Engineer: The target is the ATP-binding component of an arginine transport system from Gammaproteobacteria.
Target sequence: MRHARADKLLERLTPYADRFPLHLSGGQQQRVAIARALMMEPQVLLFDEPTAALDPEITAQIVSIIRELAQTHITQVIVTHEVEVARKTASQVVYMENGRIIEQGDASHFTQPQTDAFAHYLSH
Starting binder: SSDFEREPIPQPGEKPSARQRRIFQIAVEILERRAREAGPGVTMSDIMAAVAEELARRVRRMQ

Co-folded model of the target and the binder:
């Protein structure tokens, strides 16, 4: 609905609007970045390692925000190496190695992996 | 939704719509292609920025 207007704003705010990977240190900085992105009324949020280098308390806050956003029509794509974060937030999972999809499916794949590669990765 | 190994039963908004699943699959397709085509010195951050730009264009066209 507002994406045509977002395109006009993007031309004026390109450094901010074209970059949805949210790589900010500290949990409060991450929450601010998420809030700023939401002001553009996006259909999609792309998170690039949203909880990397955060302590458990701040990680839980970011996970809670992601789960709240899952109740909206916004599509979230989360790239993370933290298995427990992916398990707590994902309804769909894609496991990739060297730019190739090895396994994908719903969240049952976290408990019943279909490939030895993903099973090995989950054992860490 | 009960397939998740987590504490409470998921809320209804935790199940993606058909549109959300389609957008997610487009994002995965772009990510796979760009990650596969990335040359030396290209970081994941570079790849994700390119994915975001291309995905924004594709989602806009779905309107």
């Amino acid at each position: 609905m507002r994406h045509a207007r977002a395109d006009k704003l993007l031309e004026r705010l390109t450094p901010y609007a074209d970059r949805f990977p949210l790589h900010l240190s500290g949990g409060q900085q991450q929450r601010v970045a998420i809030a700023r992105a939401l002001m553009m009324e996006p259909q999609v949020l792309l998170f690039d390692e949203p909880t990397a280098a955060l302590d458990p308390e701040i990680t839980a806050q970011i996970v809670s925000i992601i789960r709240e956003l899952a109740q909206t029509h916004i599509t979230q794509v989360i790239v993370t190496h933290e298995v427990e974060v992916a398990r707590k937030t994902a309804s769909q999972v894609v496991y990739m190695e060297n730019g190739r999809i090895i396994e994908q499916g719903d969240a049952s794949h976290f408990t019943q992996p279909q490939t030895d590669a993903f099973a090995h990765y989950l054992s860490h | 939704s009960s397939d998740f190994e987590r504490e409470p039963i998921p809320q209804p908004g935790e199940k993606p719509s058909a549109r959300q699943r389609r957008i997610f699959q487009i994002a995965v397709e772009i990510l796979e292609r760009r990650a596969r085509e990335a040359g030396p010195g290209v970081t994941m951050s570079d790849i994700m920025a390119a994915v975001a730009e291309e995905l924004a264009r594709r989602v806009r066209r779905m309107q």
The structures and the binding outcomes discussed here are all computed predictions, and none of them has been measured in a lab. Round 1 makes two replacements in the binder, F24L and Q63N. What do the old residues touch, and what happens?

Analyst: The binder's Phe24, on helix 1, packs against the target's Val77, Gln92 and Val94. Gln63, the last residue, lightly touches the target's Gln43. With both replaced, the modelled interaction gets much weaker, so the starting design remains the parent. Leu24 only grazes Gln92, Asn63 has no steady contact, and the pose shifts, with the binder's Pro12 now against the target's Gln71. Leucine is smaller than phenylalanine and has no ring, which may matter, but this pair can't say which replacement does the harm.

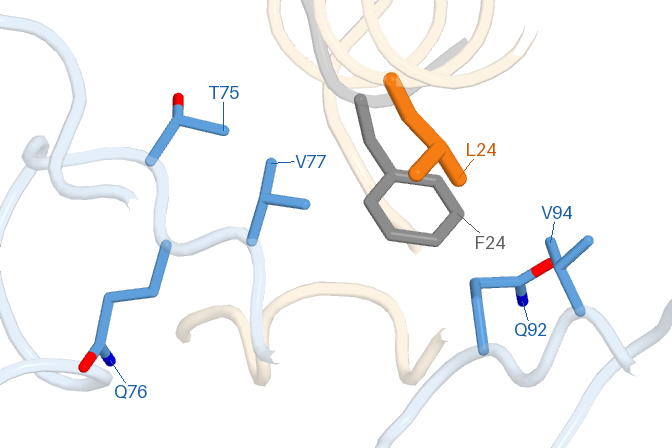
F24L on the binder, with the old side chain in gray, the new one in orange and the target's Thr75, Gln76, Val77, Gln92 and Val94 in blue. These views use one predicted model apiece and draw its polar contacts as dashes; the text counts only contacts that most of the models share.

Engineer: Round 2 is F4Y, in the loop near the start of the binder.

Analyst: Phe4 has no steady contact with the target in the parent. The modelled interaction stays about level, and the parent is kept. Tyr4 does settle against the target's Val79 as the pose shifts, yet that brings no visible gain. The contacts don't show why.

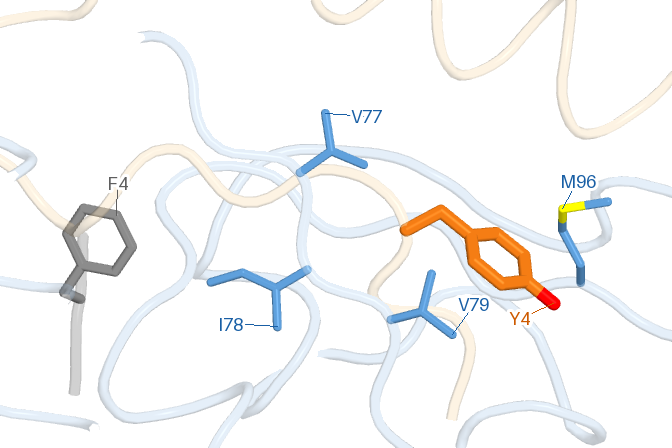
F4Y, with the old binder laid onto the new pose, near the target's Val77, Ile78, Val79 and Met96.

Engineer: Round 3 is F24L alone, with Gln63 left in place.

Analyst: So the same Phe24 contacts are at stake: Val77, Gln92 and Val94. Again the modelled interaction becomes much weaker, and the parent stands. Leu24 keeps Gln92 but loses both valines. In the shifted pose the binder's Pro16 reaches Gln92, while its Gln20 loses a hydrogen bond to the backbone of the target's His73. This round isolates the replacement: F24L is predicted to be harmful by itself, probably because leucine covers less of the greasy surface than an aromatic ring does.

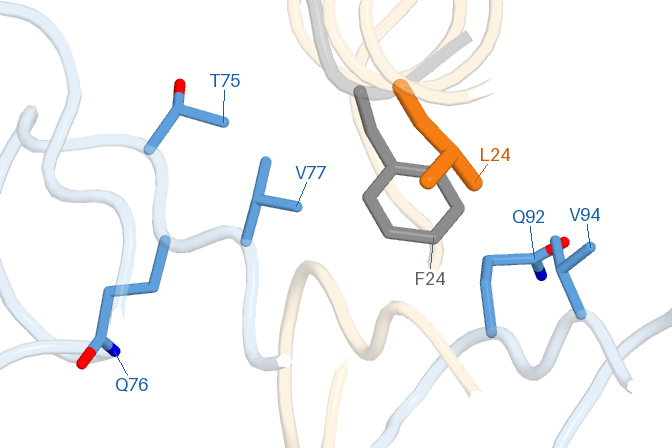
F24L alone, beside the target's Thr75, Gln76, Val77, Gln92 and Val94.

Engineer: Round 4 pairs Q20Y with A35T, both on helix 1.

Analyst: Gln20's side chain hydrogen-bonds to the backbone of the target's Thr72, His73 and Ile74, and also packs on His73. Ala35 lightly touches Met96 and Gly99. The pair leaves the modelled interaction much weaker, and the parent doesn't change. Tyr20 merely brushes Thr75, Ser91 and Gln92, while Thr35 packs on Gly99. The loss of glutamine's hydrogen bonds is a likely cause, though A35T could contribute.

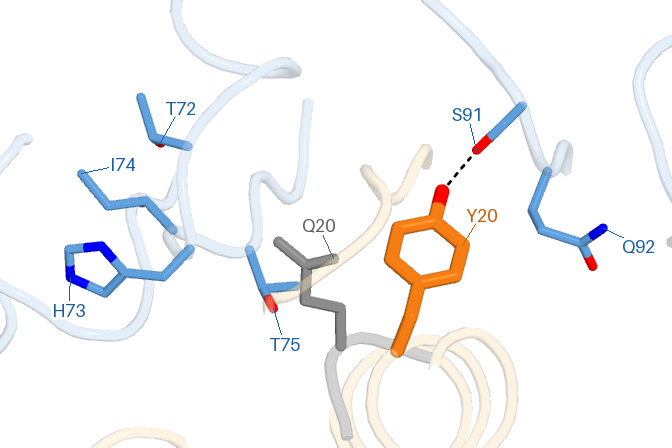
Q20Y, with the target's Thr72, His73, Ile74, Thr75, Ser91 and Gln92.

Engineer: Round 5 is M44Q, on helix 2.

Analyst: Met44 makes only slight contact with the target's Asp48. Here the modelled interaction gets stronger, and M44Q is carried into a new parent. Gln44 hydrogen-bonds to Asp48, and the pose shifts. A polar side chain plausibly suits an acidic neighbor better than methionine does.

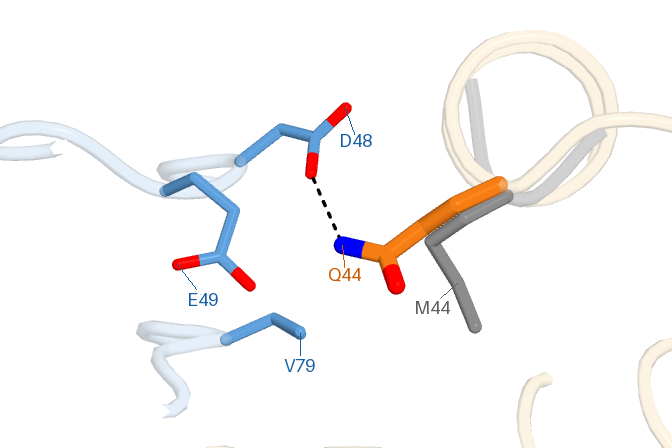
M44Q, facing the target's Asp48, Glu49 and Val79.

Engineer: Round 6 returns to position 20 with Q20R.

Analyst: In this parent, Gln20 hydrogen-bonds to the backbone of the target's His73 and packs on that residue. Replacing it makes the modelled interaction weaker, so the parent is retained. Arg20 only skims Thr72, Ile74 and Thr75. After a shift in pose, two binder glutamines pick up hydrogen bonds, Gln25 to the target's Gln104 and Gln63 to its Gln43, but they don't appear to compensate. Arginine is polar too, so polarity alone seems not to be enough here.

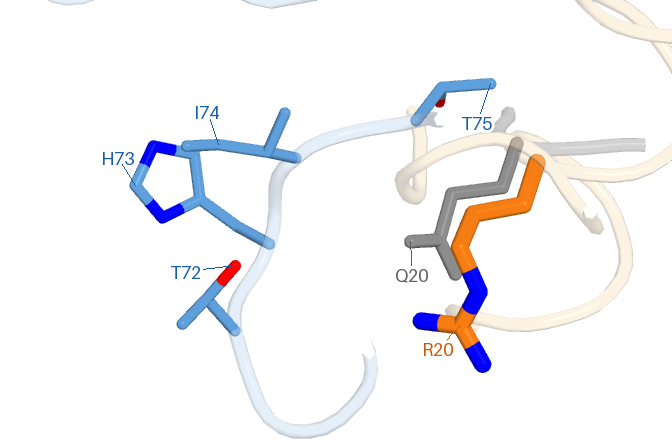
Q20R, near the target's Thr72, His73, Ile74 and Thr75.

Engineer: Round 7 is S45H, next to Gln44 on helix 2.

Analyst: Ser45 has a faint contact with the target's Asp48. The modelled interaction holds steady, and the parent carries on. Although the pose moves, His45 touches Asp48 just as faintly, which fits the lack of change.

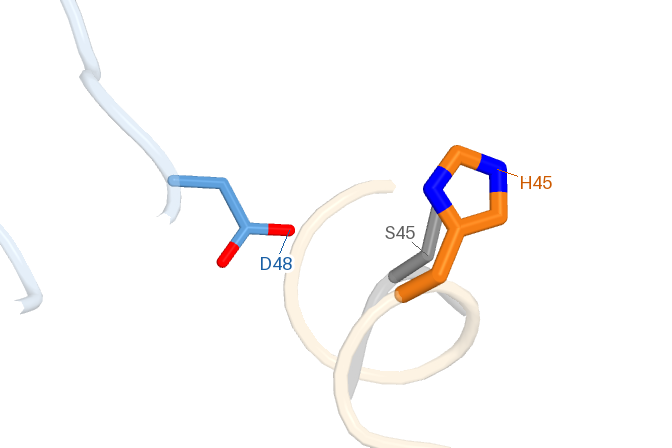
S45H, beside the target's Asp48.

Engineer: Round 8 is L55Y, further along helix 2.

Analyst: Leu55 packs on the target's Val44. The modelled interaction turns much weaker, and the parent remains. The model can't place Tyr55 with confidence, so its contacts can't be read. Tyrosine is larger and more polar than leucine, which may suit this greasy spot poorly, but the cause stays open.

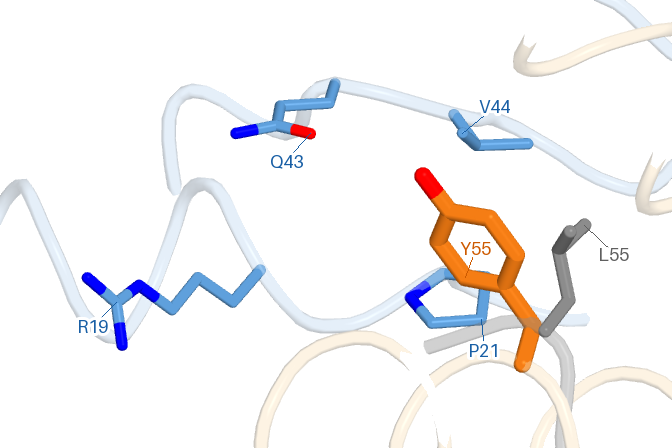
L55Y, with the target's Arg19, Pro21, Gln43 and Val44.

Engineer: Round 9 is P10A, in the binder's strand.

Analyst: Pro10 lightly touches the target's Gln76, Ser91 and Gln92. With alanine, the modelled interaction grows stronger, and P10A joins M44Q in the new parent. Ala10 forms a backbone-to-backbone hydrogen bond with Ile78. Nearby, the binder's Glu5 pairs the same way with Asn98, and Arg6 bonds through its backbone to His81 and packs on Glu97. Phe24 loses Gln92 and Leu31 loses Met96. The likely reason is that proline's backbone nitrogen carries no hydrogen, which limits strand pairing, while alanine's does.

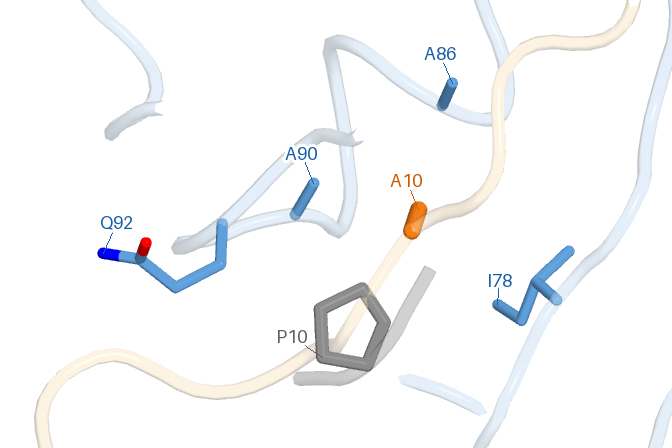
P10A, with the old binder laid onto the new pose, near the target's Ile78, Ala86, Ala90 and Gln92.

Engineer: Round 10 combines E7R and Q11G, both in that strand.

Analyst: Glu7 sits close to the target's Glu49, a like charge. It also packs on Val79 and His81, hydrogen-bonds to His81, and pairs backbone to backbone with Met96. Gln11 uses its backbone to bond with Ser91 and Gln92. Together the replacements make the modelled interaction stronger, and both enter the parent. Arg7 forms a salt bridge with Glu49 and keeps the packing and the backbone pairing, though not the side-chain bond to His81. Gly11 keeps every backbone bond. Elsewhere, the binder's Phe4 gains Met96 and its Pro8 gains Thr80 and Ala86, while Arg6 loses its bond to His81 and Pro12 loses Ile66 and Gln76. Swapping repulsion for attraction at position 7 is a plausible source of the gain, but the two replacements aren't separated.

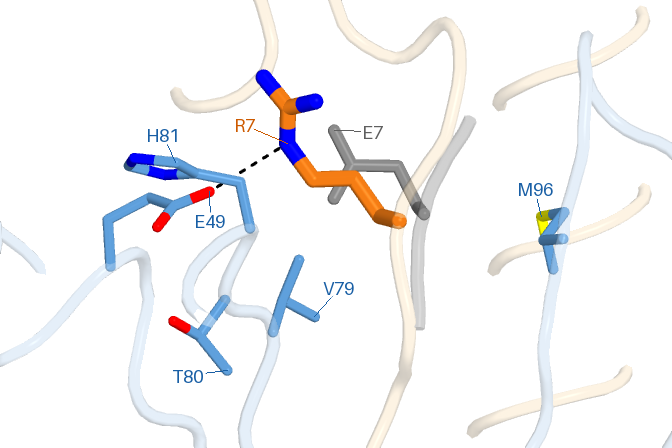
E7R, with the target's Glu49, Val79, Thr80, His81 and Met96.

Engineer: Round 11 pairs R7M with P8I.

Analyst: Arg7 holds the Glu49 salt bridge and the contacts just described; Pro8 packs on the target's Thr80, Ala86 and Tyr121. The modelled interaction is essentially unchanged, and the parent keeps its place. Met7 gives up the salt bridge and His81 but packs on Val79 and Met96. Ile8 pairs by backbone with Thr80 and packs on Val83, Ala86, Phe118 and Tyr121. Phe4 loses Val79 and Met96, and Ile9 loses Val79. Greasy contacts gained may offset the charge pair lost.

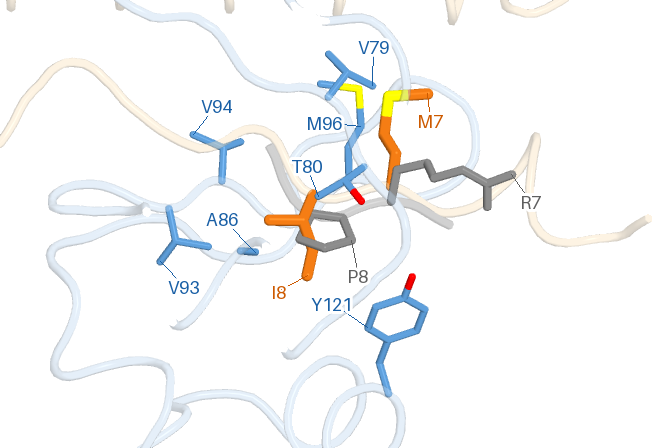
R7M and P8I, among the target's Val79, Thr80, Ala86, Val93, Val94, Met96 and Tyr121.

Engineer: Round 12 is E14D, in the loop before helix 1.

Analyst: Glu14 pairs backbone to backbone with the target's Ala70 and packs on it. The modelled interaction gets much weaker, so the parent stays put. Yet Asp14 keeps both contacts and adds a hydrogen bond to Gln71. The contacts don't explain this result.

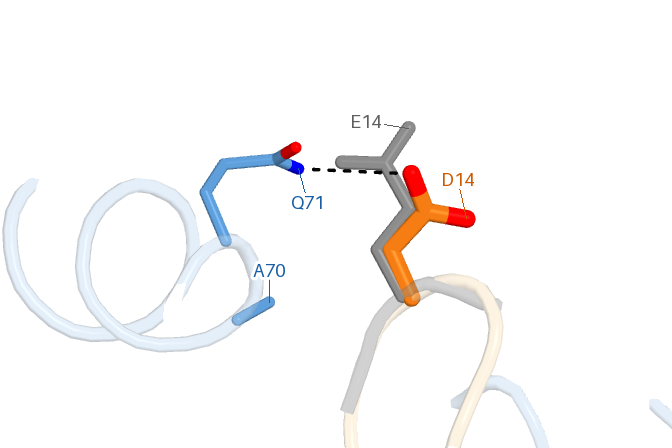
E14D, beside the target's Ala70 and Gln71.

Engineer: Round 13 is Q44W, at a position already replaced once.

Analyst: Gln44 now hydrogen-bonds to both Asp48 and Glu49 of the target. Tryptophan makes the modelled interaction weaker, and Gln44 is retained. Trp44 keeps the bond to Asp48 and packs on Val79, but loses Glu49. The binder's Leu55 gains Val44 and Val59 gains Gln43, whereas Phe4 loses Val79 and Met96 and Pro8 loses Ala86. A bulky, mostly nonpolar side chain may be a poorer match for two acids.

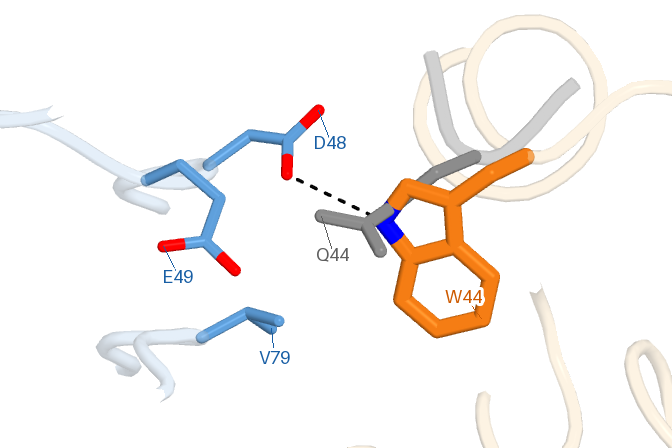
Q44W, near the target's Asp48, Glu49 and Val79.

Engineer: Round 14 joins E32Y on helix 1 with A49G on helix 2.

Analyst: Glu32 packs on the target's Met96, Arg100 and Ile101, and its side chain hydrogen-bonds to the backbone of Ile101. Ala49 has no steady contact. The modelled interaction weakens, and the parent is unchanged. Tyr32 packs on the same three residues plus Gly99, but without the hydrogen bond; Gly49 still touches nothing steadily. Pro8, Gly13 and Glu14 of the binder gain contacts with Tyr95, Ser91 and Gln71, while Phe4 loses Val79 and Met96 and Glu5 loses Asn98. The missing hydrogen bond may matter, but so may the glycine, which tends to loosen helices.

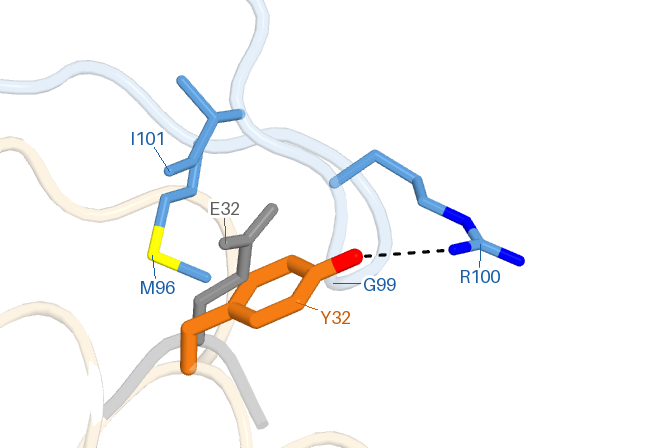
E32Y, with the target's Met96, Gly99, Arg100 and Ile101.

Engineer: Round 15 is E32S, with Ala49 untouched.

Analyst: The same Glu32 contacts are in play. This time the modelled interaction barely moves, and the parent holds. Ser32 packs on Met96 and Ile101, and its side chain hydrogen-bonds to the backbone of Gly99; the binder's Leu31 also gains Met96. A small polar side chain seems able to stand in for glutamate, so the negative charge may not be essential.

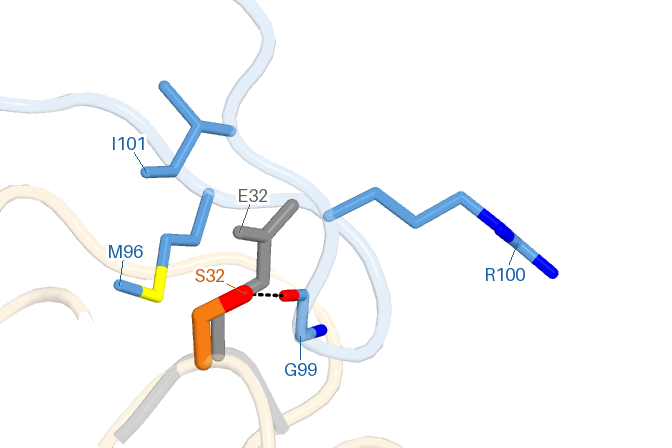
E32S, facing the target's Met96, Gly99, Arg100 and Ile101.

Engineer: Round 16 is A27L, in the middle of helix 1.

Analyst: Ala27 packs on the target's Val77. Leucine makes the modelled interaction much weaker, and the parent is not replaced. Leu27 keeps Val77 and adds Leu46, while Glu14 gains Gln71 and Leu31 gains Met96. However, Gln20 loses its bond to Thr72's backbone and its packing on His73. The larger side chain may crowd this spot and disturb its neighbors.

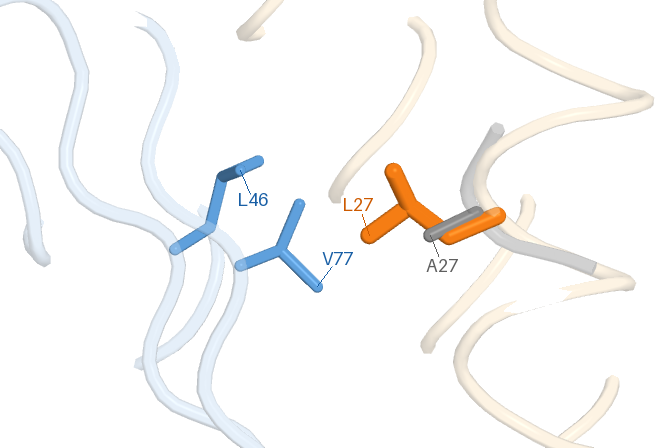
A27L, against the target's Leu46 and Val77.

Engineer: Which design is best overall, and what does this target want from a binder?

Analyst: The best is the parent from round 10, carrying M44Q, P10A, E7R and Q11G. Its modelled interaction is much stronger than the starting design's.
Best binder: SSDFERRPIAGPGEKPSARQRRIFQIAVEILERRAREAGPGVTQSDIMAAVAEELARRVRRMQ

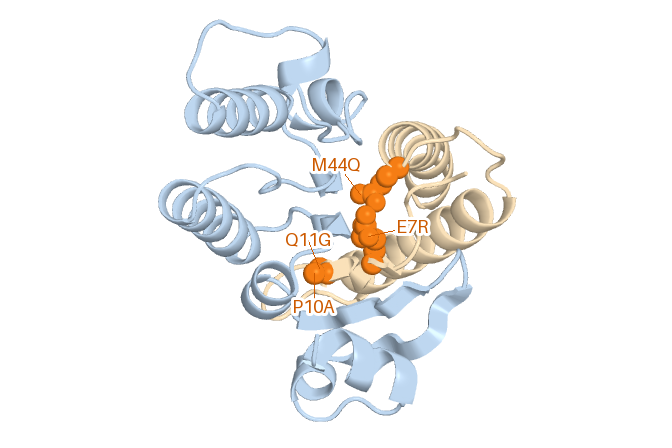
The whole final complex, with the target in pale blue, the binder in pale orange and the side chains that differ from the start as orange spheres.

Analyst: On helix 1, the predictions favor an aromatic Phe24 over leucine against Val77, Gln92 and Val94, and a small Ala27, which also packs on Val77. They favor Gln20 for the backbone around His73; arginine does worse there, as does tyrosine, though that was tested only alongside A35T. Position 32 accepts glutamate or serine, each with a hydrogen bond to the target's backbone; tyrosine is doubtful, since it came with A49G.

On helix 2, they favor a polar Gln44 near Asp48 and Glu49 over methionine or tryptophan, and a greasy Leu55 over tyrosine at Val44.

Along the strand, backbone pairing appears to matter: alanine beats proline at position 10, and glycine at 11 keeps its pairing. Arginine at 7 suits Glu49, but its share of the gain is unproven, and methionine does as well when Ile8 comes with it. In the loop, the predictions favor keeping Glu14 rather than aspartate, even though the reason is unclear. Above all, they favor holding on to the Phe24 and Gln20 contacts, and they warn against assuming that an added contact means a stronger predicted interaction.